The target was an ArsR-family transcriptional regulator from Methanothrix harundinacea. The site considered here was a largely helical surface, bordered by loops and a strand.

Target sequence: MSDPFRLAILQLLREGELCVCEIMTAFDKPQSSTSHHLSILKRASLVKERKDGKWSRYRLSEGAVIEMMNLARLLTGD

Starting binder, a 113-residue nanobody (VHH): QVQLQESGGGLVQPGGSLRLSCAASGTLIRDLPLGWYRQAPGKERELVASISTRDHTYYAESVEGRFTISRDNVKNTLYLQMNSLKPEDTAMYYCRDLRRGSWGQGTQVTVSS

Predicted complex (target, then binder):
């Protein structure tokens, strides 16, 4: 998880489930590049894919949410 | 820092048109990837349209051909032109900074006879 773009995607997904189009728009990236990075995150079990019509949707996996919450606690002294 | 304020909602008859505005302060709108979302009672907030910093646009299937997202960099304002409105378009509409996740306060659109 050292790629800055993949980390940025994970941070964006903290707000909830997003479609590929939202992620593409947020970073002004082509669909192919965005989908490539999302597939890497999915294979690493950091995101879950849900098919929804034309666009797939992605959300953080439970493990990724726990990991990001634990990091936030350390940084804020919780 | 970035503050977003929606306006232009209201009551309109089926088949009518409305133009929503989202004024930004604290940054230039040309630097923001932006989206319009809507939330009907009892439903999740859903993306309606988005526009990238290079003006690439995307639309939800339910609104394609009827709604147009645009920006005016001089007025620092994002717009949603809504034509051929249907009762199922009734919702609270929000603009969103897609990079930082900031939301506006929302403007109500009601399509009813």
């Amino acid at each position: 998880m050292s790629d800055p773009f993949r980390l940025a995607i994970l941070q964006l997904l903290r707000e909830g489930e997003l479609c590929v189009c939202e992620i593409m728009t947020a970073f002004d990236k082509p669909q192919s590049s965005t989908s490539h990075h999302l597939s890497i995150l999915k294979r690493a079990s950091l995101v879950k894919e849900r098919k929804d019509g034309k666009w797939s949707r992605y959300r953080l996996s439970e493990g990724a949410v726990i990991e990001m919450m634990n990091l936030a606690r350390l940084l804020t002294g919780d | 820092q970035v503050q977003l304020q929606e306006s232009g909602g209201g009551l309109v008859q089926p088949g009518g048109s409305l133009r929503l505005s989202c004024a930004a302060s604290g940054t230039l709108i040309r630097d923001l990837p932006l989206g319009w979302y809507r939330q009907a009672p009892g439903k999740e907030r859903e993306l309606v349209a988005s526009i990238s910093t290079r003006d690439h646009t995307y639309y939800a299937e339910s609104v394609e051909g009827r709604f147009t997202i645009s920006r005016d960099n001089v007025k620092n304002t994002l717009y949603l032109q809504m034509n051929s409105l249907k009762p199922e378009d009734t919702a609270m509409y929000y603009c969103r900074d897609l990079r930082r996740g900031s939301w506006g306060q929302g403007t109500q659109v009601t399509v009813s006879s």

The site included target Glu15, Cys21, Glu22, Thr25, Ala26 and Phe27 in helices, Asp28 in a loop and Trp55 in a strand. Numbering ran sequentially along each chain and followed no antibody scheme. All structures and effects on binding came from computer predictions, and none was measured. In each round, a script made substitutions in the best design so far, called the parent.

## Round 1: Leu34 and Gly101

Binder Leu34 in CDR1 was changed to Ile, and Gly101 in CDR3 to Ala. The starting design could not be placed reliably on the target, so its residues had no assignable contacts. Predicted affinity was essentially unchanged, and the parent stayed. Ala101 lay against target Glu15 to no evident benefit, while Ile34 found no consistent partner.

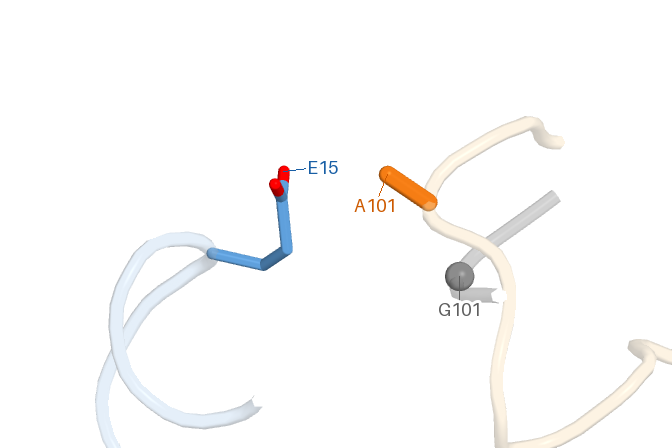
Gly101 to Ala is shown near target Glu15, with the old side chain gray, the new one orange and target residues blue. Throughout, dashed lines are the polar contacts of just the one model drawn; the text counts only contacts that most of the models share.

## Round 2: Leu34 and Leu98

Leu34 to His was paired with Leu98 to Lys in CDR3, both at binder positions without known contacts. The variant was predicted to bind more weakly and was dropped. Both substitutions traded hydrophobic side chains for polar ones, but with no dependable complex, the cause remained unclear.

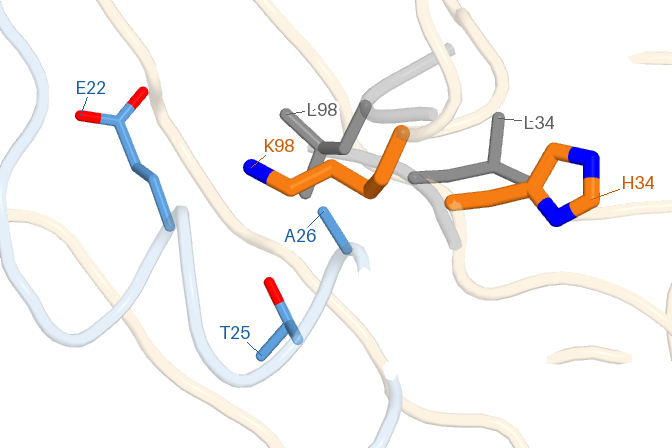
Leu98 to Lys and Leu34 to His are shown with target Glu22, Thr25 and Ala26.

## Round 3: Pro33

Binder Pro33 in CDR1, whose partners were likewise unknown, became Trp. Predicted affinity was lower, so proline stayed. The variant had no settled orientation, leaving no contacts to explain the result.

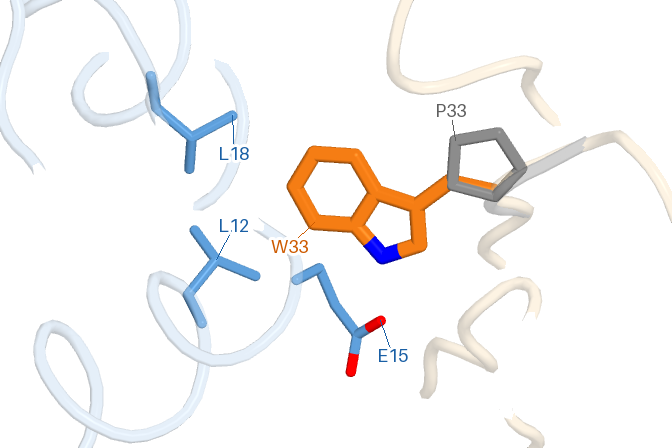
Pro33 to Trp is shown in an overlay with target Leu12, Glu15 and Leu18.

## Round 4: Pro33 and Ser52

The binder received Pro33 to Leu and, in CDR2, Ser52 to Ala, again with no established contacts beforehand. The pair was expected to reduce affinity and was discarded. Placement remained uncertain, and the two effects could not be separated.

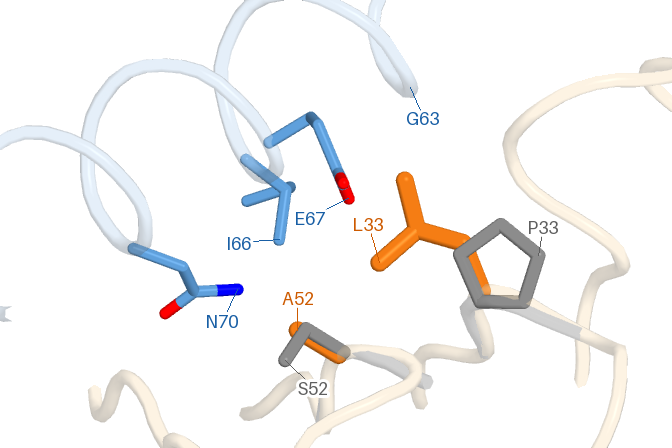
Pro33 to Leu and Ser52 to Ala are shown in an overlay with target Gly63, Ile66, Glu67 and Asn70.

## Round 5: Ile51 and Arg54

Ile51 to Phe and Arg54 to Tyr put aromatic rings at CDR2 positions with no defined partners. Weaker binding was predicted, and neither was kept. This variant also could not be positioned with confidence, so the reason stayed open.

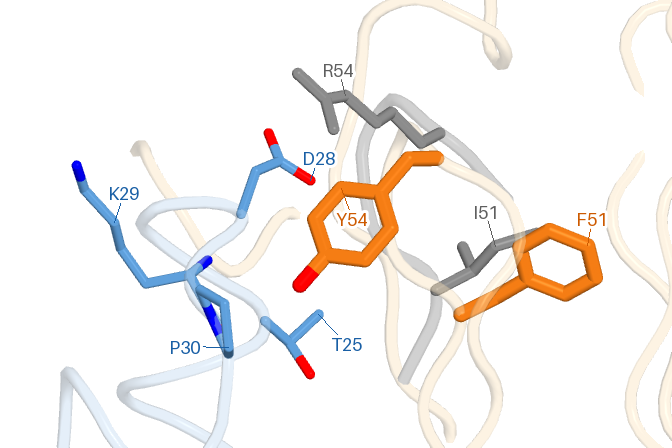
Arg54 to Tyr and Ile51 to Phe are shown with target Thr25, Asp28, Lys29 and Pro30.

## Round 6: Ser50

Binder Ser50 in CDR2, also without assignable contacts, was changed to Leu. The variant was predicted to bind more tightly and became the parent. A defined complex emerged, with Leu50 nestled against target Cys21, Glu22 and Thr25. Leucine probably covered nonpolar parts of this helix that the small, polar serine could not reach. Even glutamate and threonine offer carbon atoms for such packing.

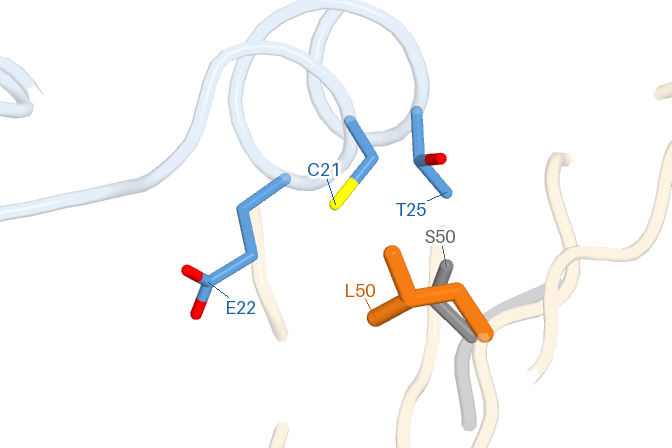
Ser50 to Leu is shown with target Cys21, Glu22 and Thr25.

## Round 7: Tyr58 and Arg96

Tyr58 to Phe in CDR2 came with Arg96 to Ile in CDR3. The tyrosine had rested on target Trp55, and the arginine had formed a salt bridge with target Glu22. Predicted affinity was far lower, and the pair was rejected. The binder lost its defined placement. Putting an uncharged, branched side chain beside an acidic surface was a plausible cause, though this round alone could not separate the substitutions.

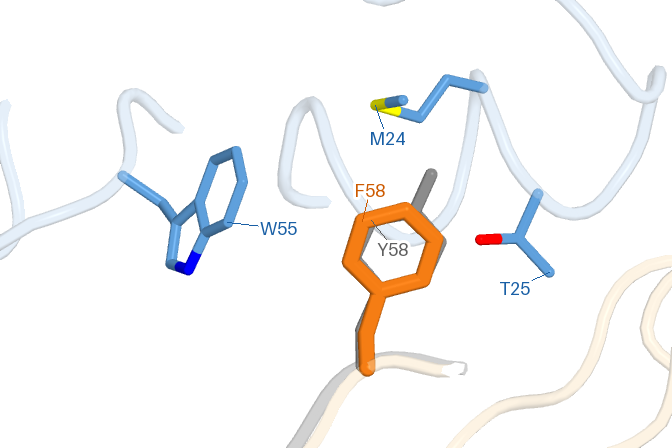
Tyr58 to Phe is shown with target Met24, Thr25 and Trp55.

## Round 8: Arg100

Binder Arg100 in CDR3, which only grazed target Glu15, became Ile. Predicted binding was about as tight as before, and the parent was retained. Ile100 made no lasting contact, as suited a peripheral position. The salt bridge from binder Arg96 to target Glu22 also disappeared, suggesting that this particular pairing was dispensable.

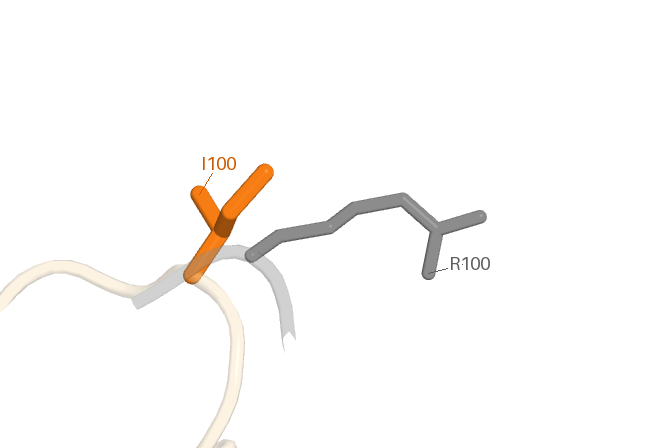
Arg100 to Ile is shown, with no target residue near enough to draw.

## Round 9: Tyr58

Tyr58 to Phe was now made alone, at the binder position that leaned on target Trp55. Predicted affinity hardly moved, so Tyr58 stayed. Phe58 touched target Cys21 and Trp55, suggesting that the ring sufficed without its hydroxyl. This pointed to Arg96 to Ile as the likely problem in round 7, although round 8 argued against blaming the lost salt bridge alone.

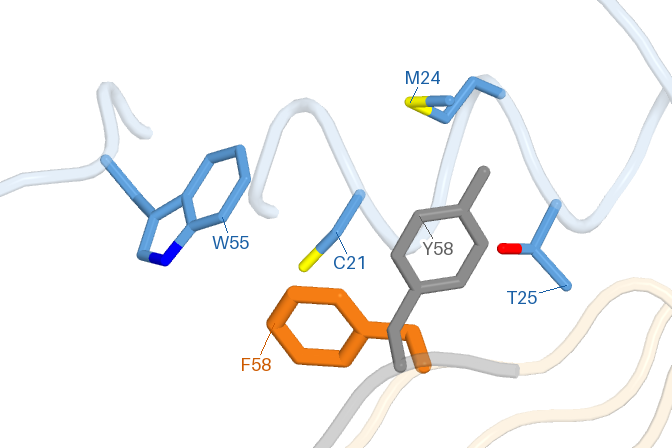
Tyr58 to Phe is shown with target Cys21, Met24, Thr25 and Trp55.

## Round 10: Pro33

Binder Pro33, now sitting against target Thr25 and Ala26, was changed to Phe. This was expected to reduce affinity sharply and was not kept. No reliable complex remained, probably because the ring was too large for a position so near the helix. Trp, and Leu within a pair, had also fared poorly here.

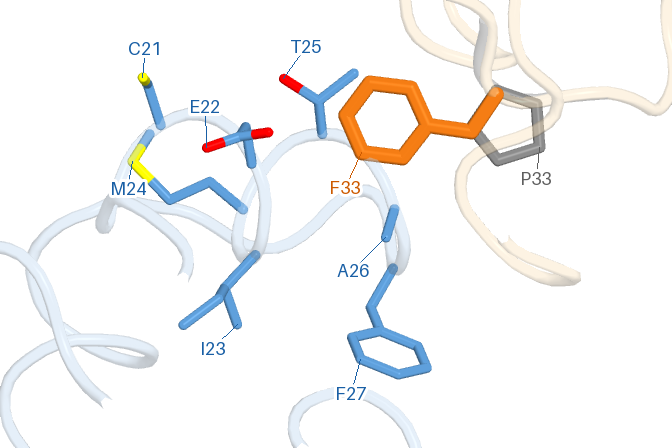
Pro33 to Phe is shown in an overlay with target residues Cys21 through Phe27.

## Round 11: Pro33 and Arg96

The binder received Pro33 to Ala and Arg96 to Lys. The proline had contacted target Thr25 and Ala26, while the arginine had paired with target Glu22. The variant was predicted to bind much more tightly, and both substitutions were carried forward.

Ala33 met target Ala26, and Lys96 formed a salt bridge with target Glu15. Elsewhere, binder Arg99 reached target Ala26. Target Asp28 gained packing from binder Ser52 and a hydrogen bond from His56, while losing its bond to Thr53. A small residue at 33 and a redirected positive charge may have let the loops settle more favorably, but neither substitution could be credited alone.

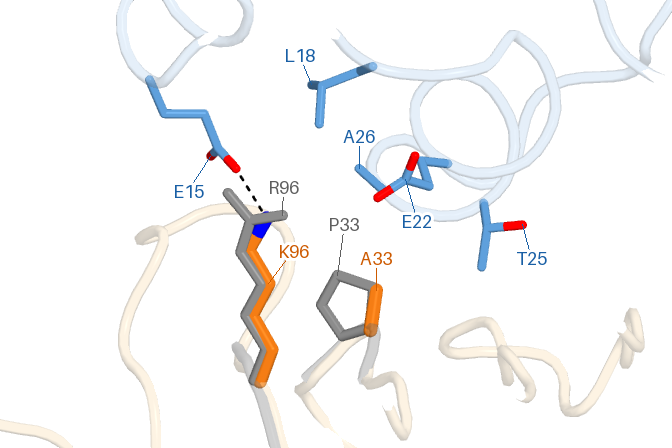
Arg96 to Lys and Pro33 to Ala are shown with target Glu15, Leu18, Glu22, Thr25 and Ala26.

## Round 12: Ser52

Binder Ser52, which touched and hydrogen-bonded to target Asp28, became Glu. Predicted affinity was lower, so serine remained. Glu52 lay against target Thr25 and Asp28, bringing negative charges together. Binder Thr53 gained hydrogen bonds to Asp28, but Arg54 lost its salt bridge and His56 its hydrogen bond to that residue. Charge repulsion probably disturbed the loop's arrangement.

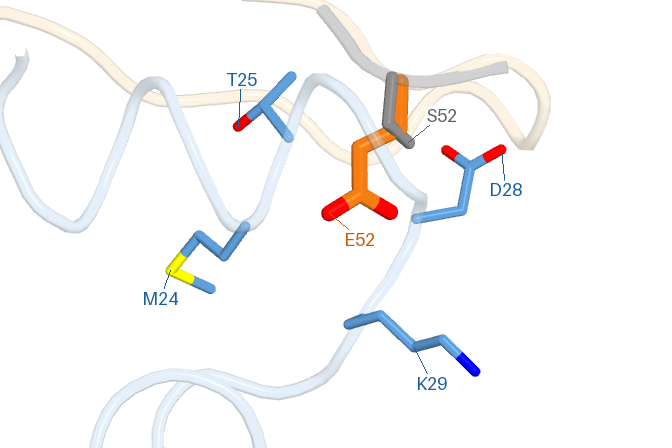
Ser52 to Glu is shown with target Met24, Thr25, Asp28 and Lys29.

## Round 13: His56 and Tyr58

His56 to Arg and Tyr58 to Phe were combined in CDR2. The histidine had hydrogen-bonded to target Asp28, and the tyrosine had contacted target Met24 and Trp55. The pair was expected to enhance affinity and gave the new parent.

Arg56 formed a salt bridge with Asp28, Phe58 lay against target Cys21 and Trp55, and binder Ser52 gained contact with target Thr25. The new charge pairing was the likelier source of the gain, since Tyr58 to Phe alone had been neutral, albeit in an earlier parent.

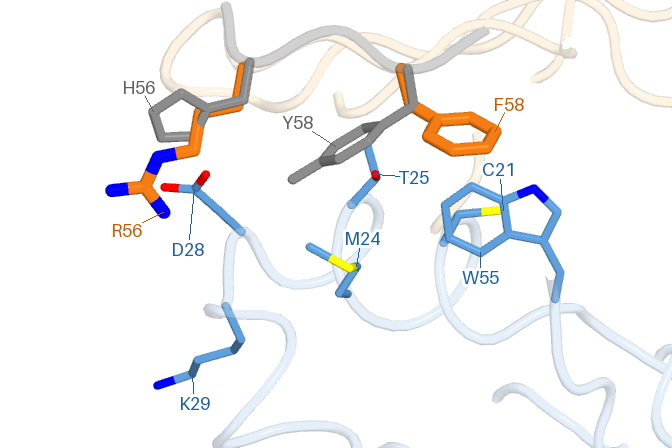
Tyr58 to Phe and His56 to Arg are shown with target Cys21, Met24, Asp28 and Trp55.

## Round 14: Leu50 and Arg99

Binder Leu50 was changed to Phe, and Arg99 in CDR3 to Lys. The leucine had covered target Cys21, Glu22 and Thr25, and the arginine had lain along target Ala26 and Phe27. Far weaker binding was predicted, and the parent stood. The binder could no longer be placed reliably. The rigid ring may have crowded the helix, or lysine may have lacked arginine's broad packing surface.

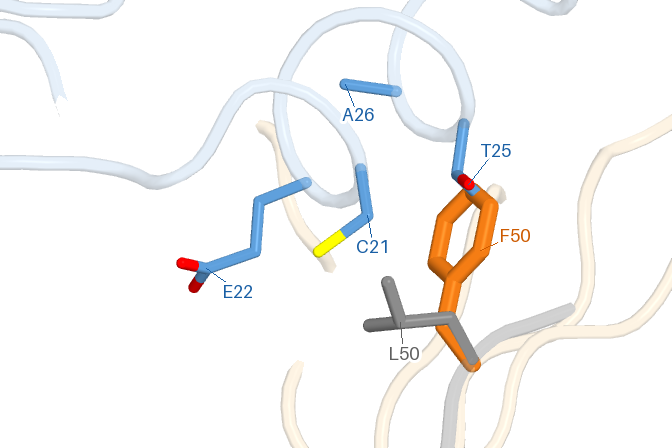
Leu50 to Phe is shown in an overlay with target Cys21, Glu22, Thr25 and Ala26.

## Round 15: Arg56 and Phe58

Arg56 to Pro and Phe58 to Val altered the binder residues that paired with target Asp28 and touched target Cys21 and Trp55, respectively. The variant was predicted to bind more weakly and was set aside. Pro56 had no stable partner, and Val58 reached only Cys21. Binder Thr53 gained a hydrogen bond to Asp28, while Ser52 stopped packing there. Losing the salt bridge, the aromatic contact or both probably accounted for the decline.

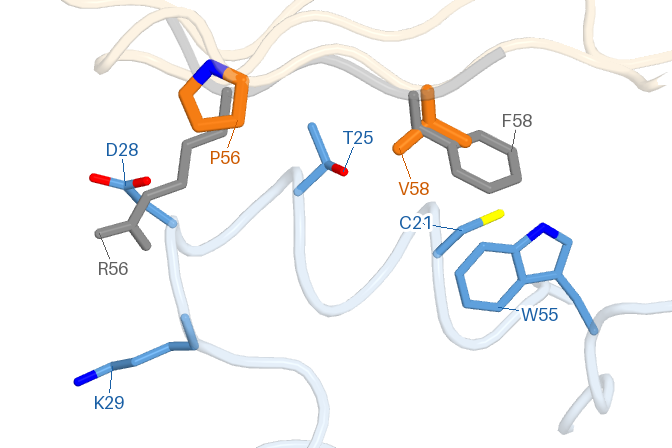
Phe58 to Val and Arg56 to Pro are shown with target Cys21, Asp28 and Trp55.

## Round 16: Thr53

Binder Thr53 in CDR2, in only marginal contact with target Asp28, became Gly. Predicted affinity stayed about level, and threonine was kept. Gly53 made no persistent contact, and binder Phe58 shifted from target Cys21 and Trp55 to Met24. The threonine side chain apparently contributed little in this parent.

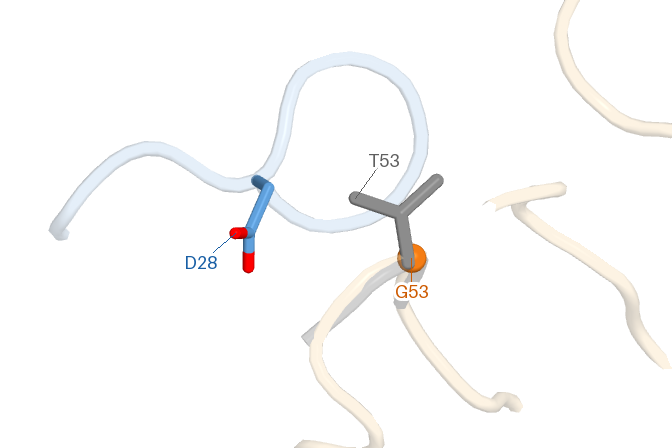
Thr53 to Gly is shown with target Asp28.

## Round 17: Leu50 and Arg56

The binder received Leu50 to Pro and Arg56 to Phe. The leucine had rested on target Cys21, Glu22 and Thr25, and the arginine had bridged to target Asp28. Together they were expected to reduce affinity, and neither was adopted. Pro50 retained only Thr25, which Phe56 merely brushed. New contacts from binder Leu47 to target Glu22 and from binder Phe58 to target Met24 apparently could not offset the lost packing and charge pairing.

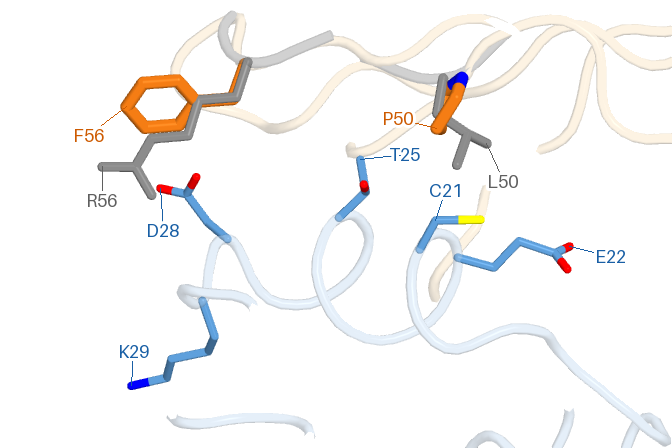
Leu50 to Pro and Arg56 to Phe are shown with target Cys21, Glu22, Thr25 and Asp28.

## The resulting design and its lessons

The best design came from round 13 and carried Pro33 to Ala, Ser50 to Leu, His56 to Arg, Tyr58 to Phe and Arg96 to Lys. It was predicted to bind far more tightly than the start, with a confidently modelled interface.

Final sequence: QVQLQESGGGLVQPGGSLRLSCAASGTLIRDLALGWYRQAPGKERELVALISTRDRTFYAESVEGRFTISRDNVKNTLYLQMNSLKPEDTAMYYCKDLRRGSWGQGTQVTVSS

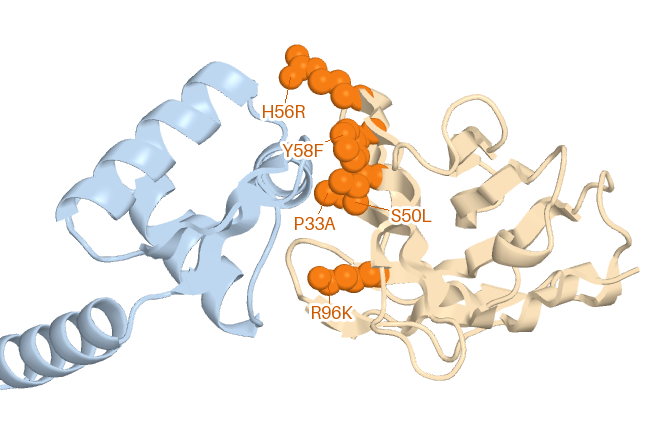
The whole final complex is shown with the target pale blue, the binder pale orange and side chains that differ from the start as orange spheres.

The predictions favored a binder that fitted closely against the target helix from Cys21 to Phe27. That meant a medium-sized aliphatic leucine at binder position 50, a small residue such as alanine at 33, and an aromatic ring at 58 beside target Trp55. Binder Leu98 and Arg99 extended the packing, and framework Tyr37, which was never varied, hydrogen-bonded to target Glu22.

Around this patch, the predictions favored partners for the target's acidic residues: binder Lys96 for Glu15, and binder Arg56 with a small, hydrogen-bonding Ser52 for Asp28, with Arg54 alongside. They disfavored bulk at binder position 33 and negative charge at 52. On the less certain evidence of paired substitutions, they also disfavored Phe or Pro at 50, Val at 58, and hydrophobic replacements for the positive charges at 56 and 96.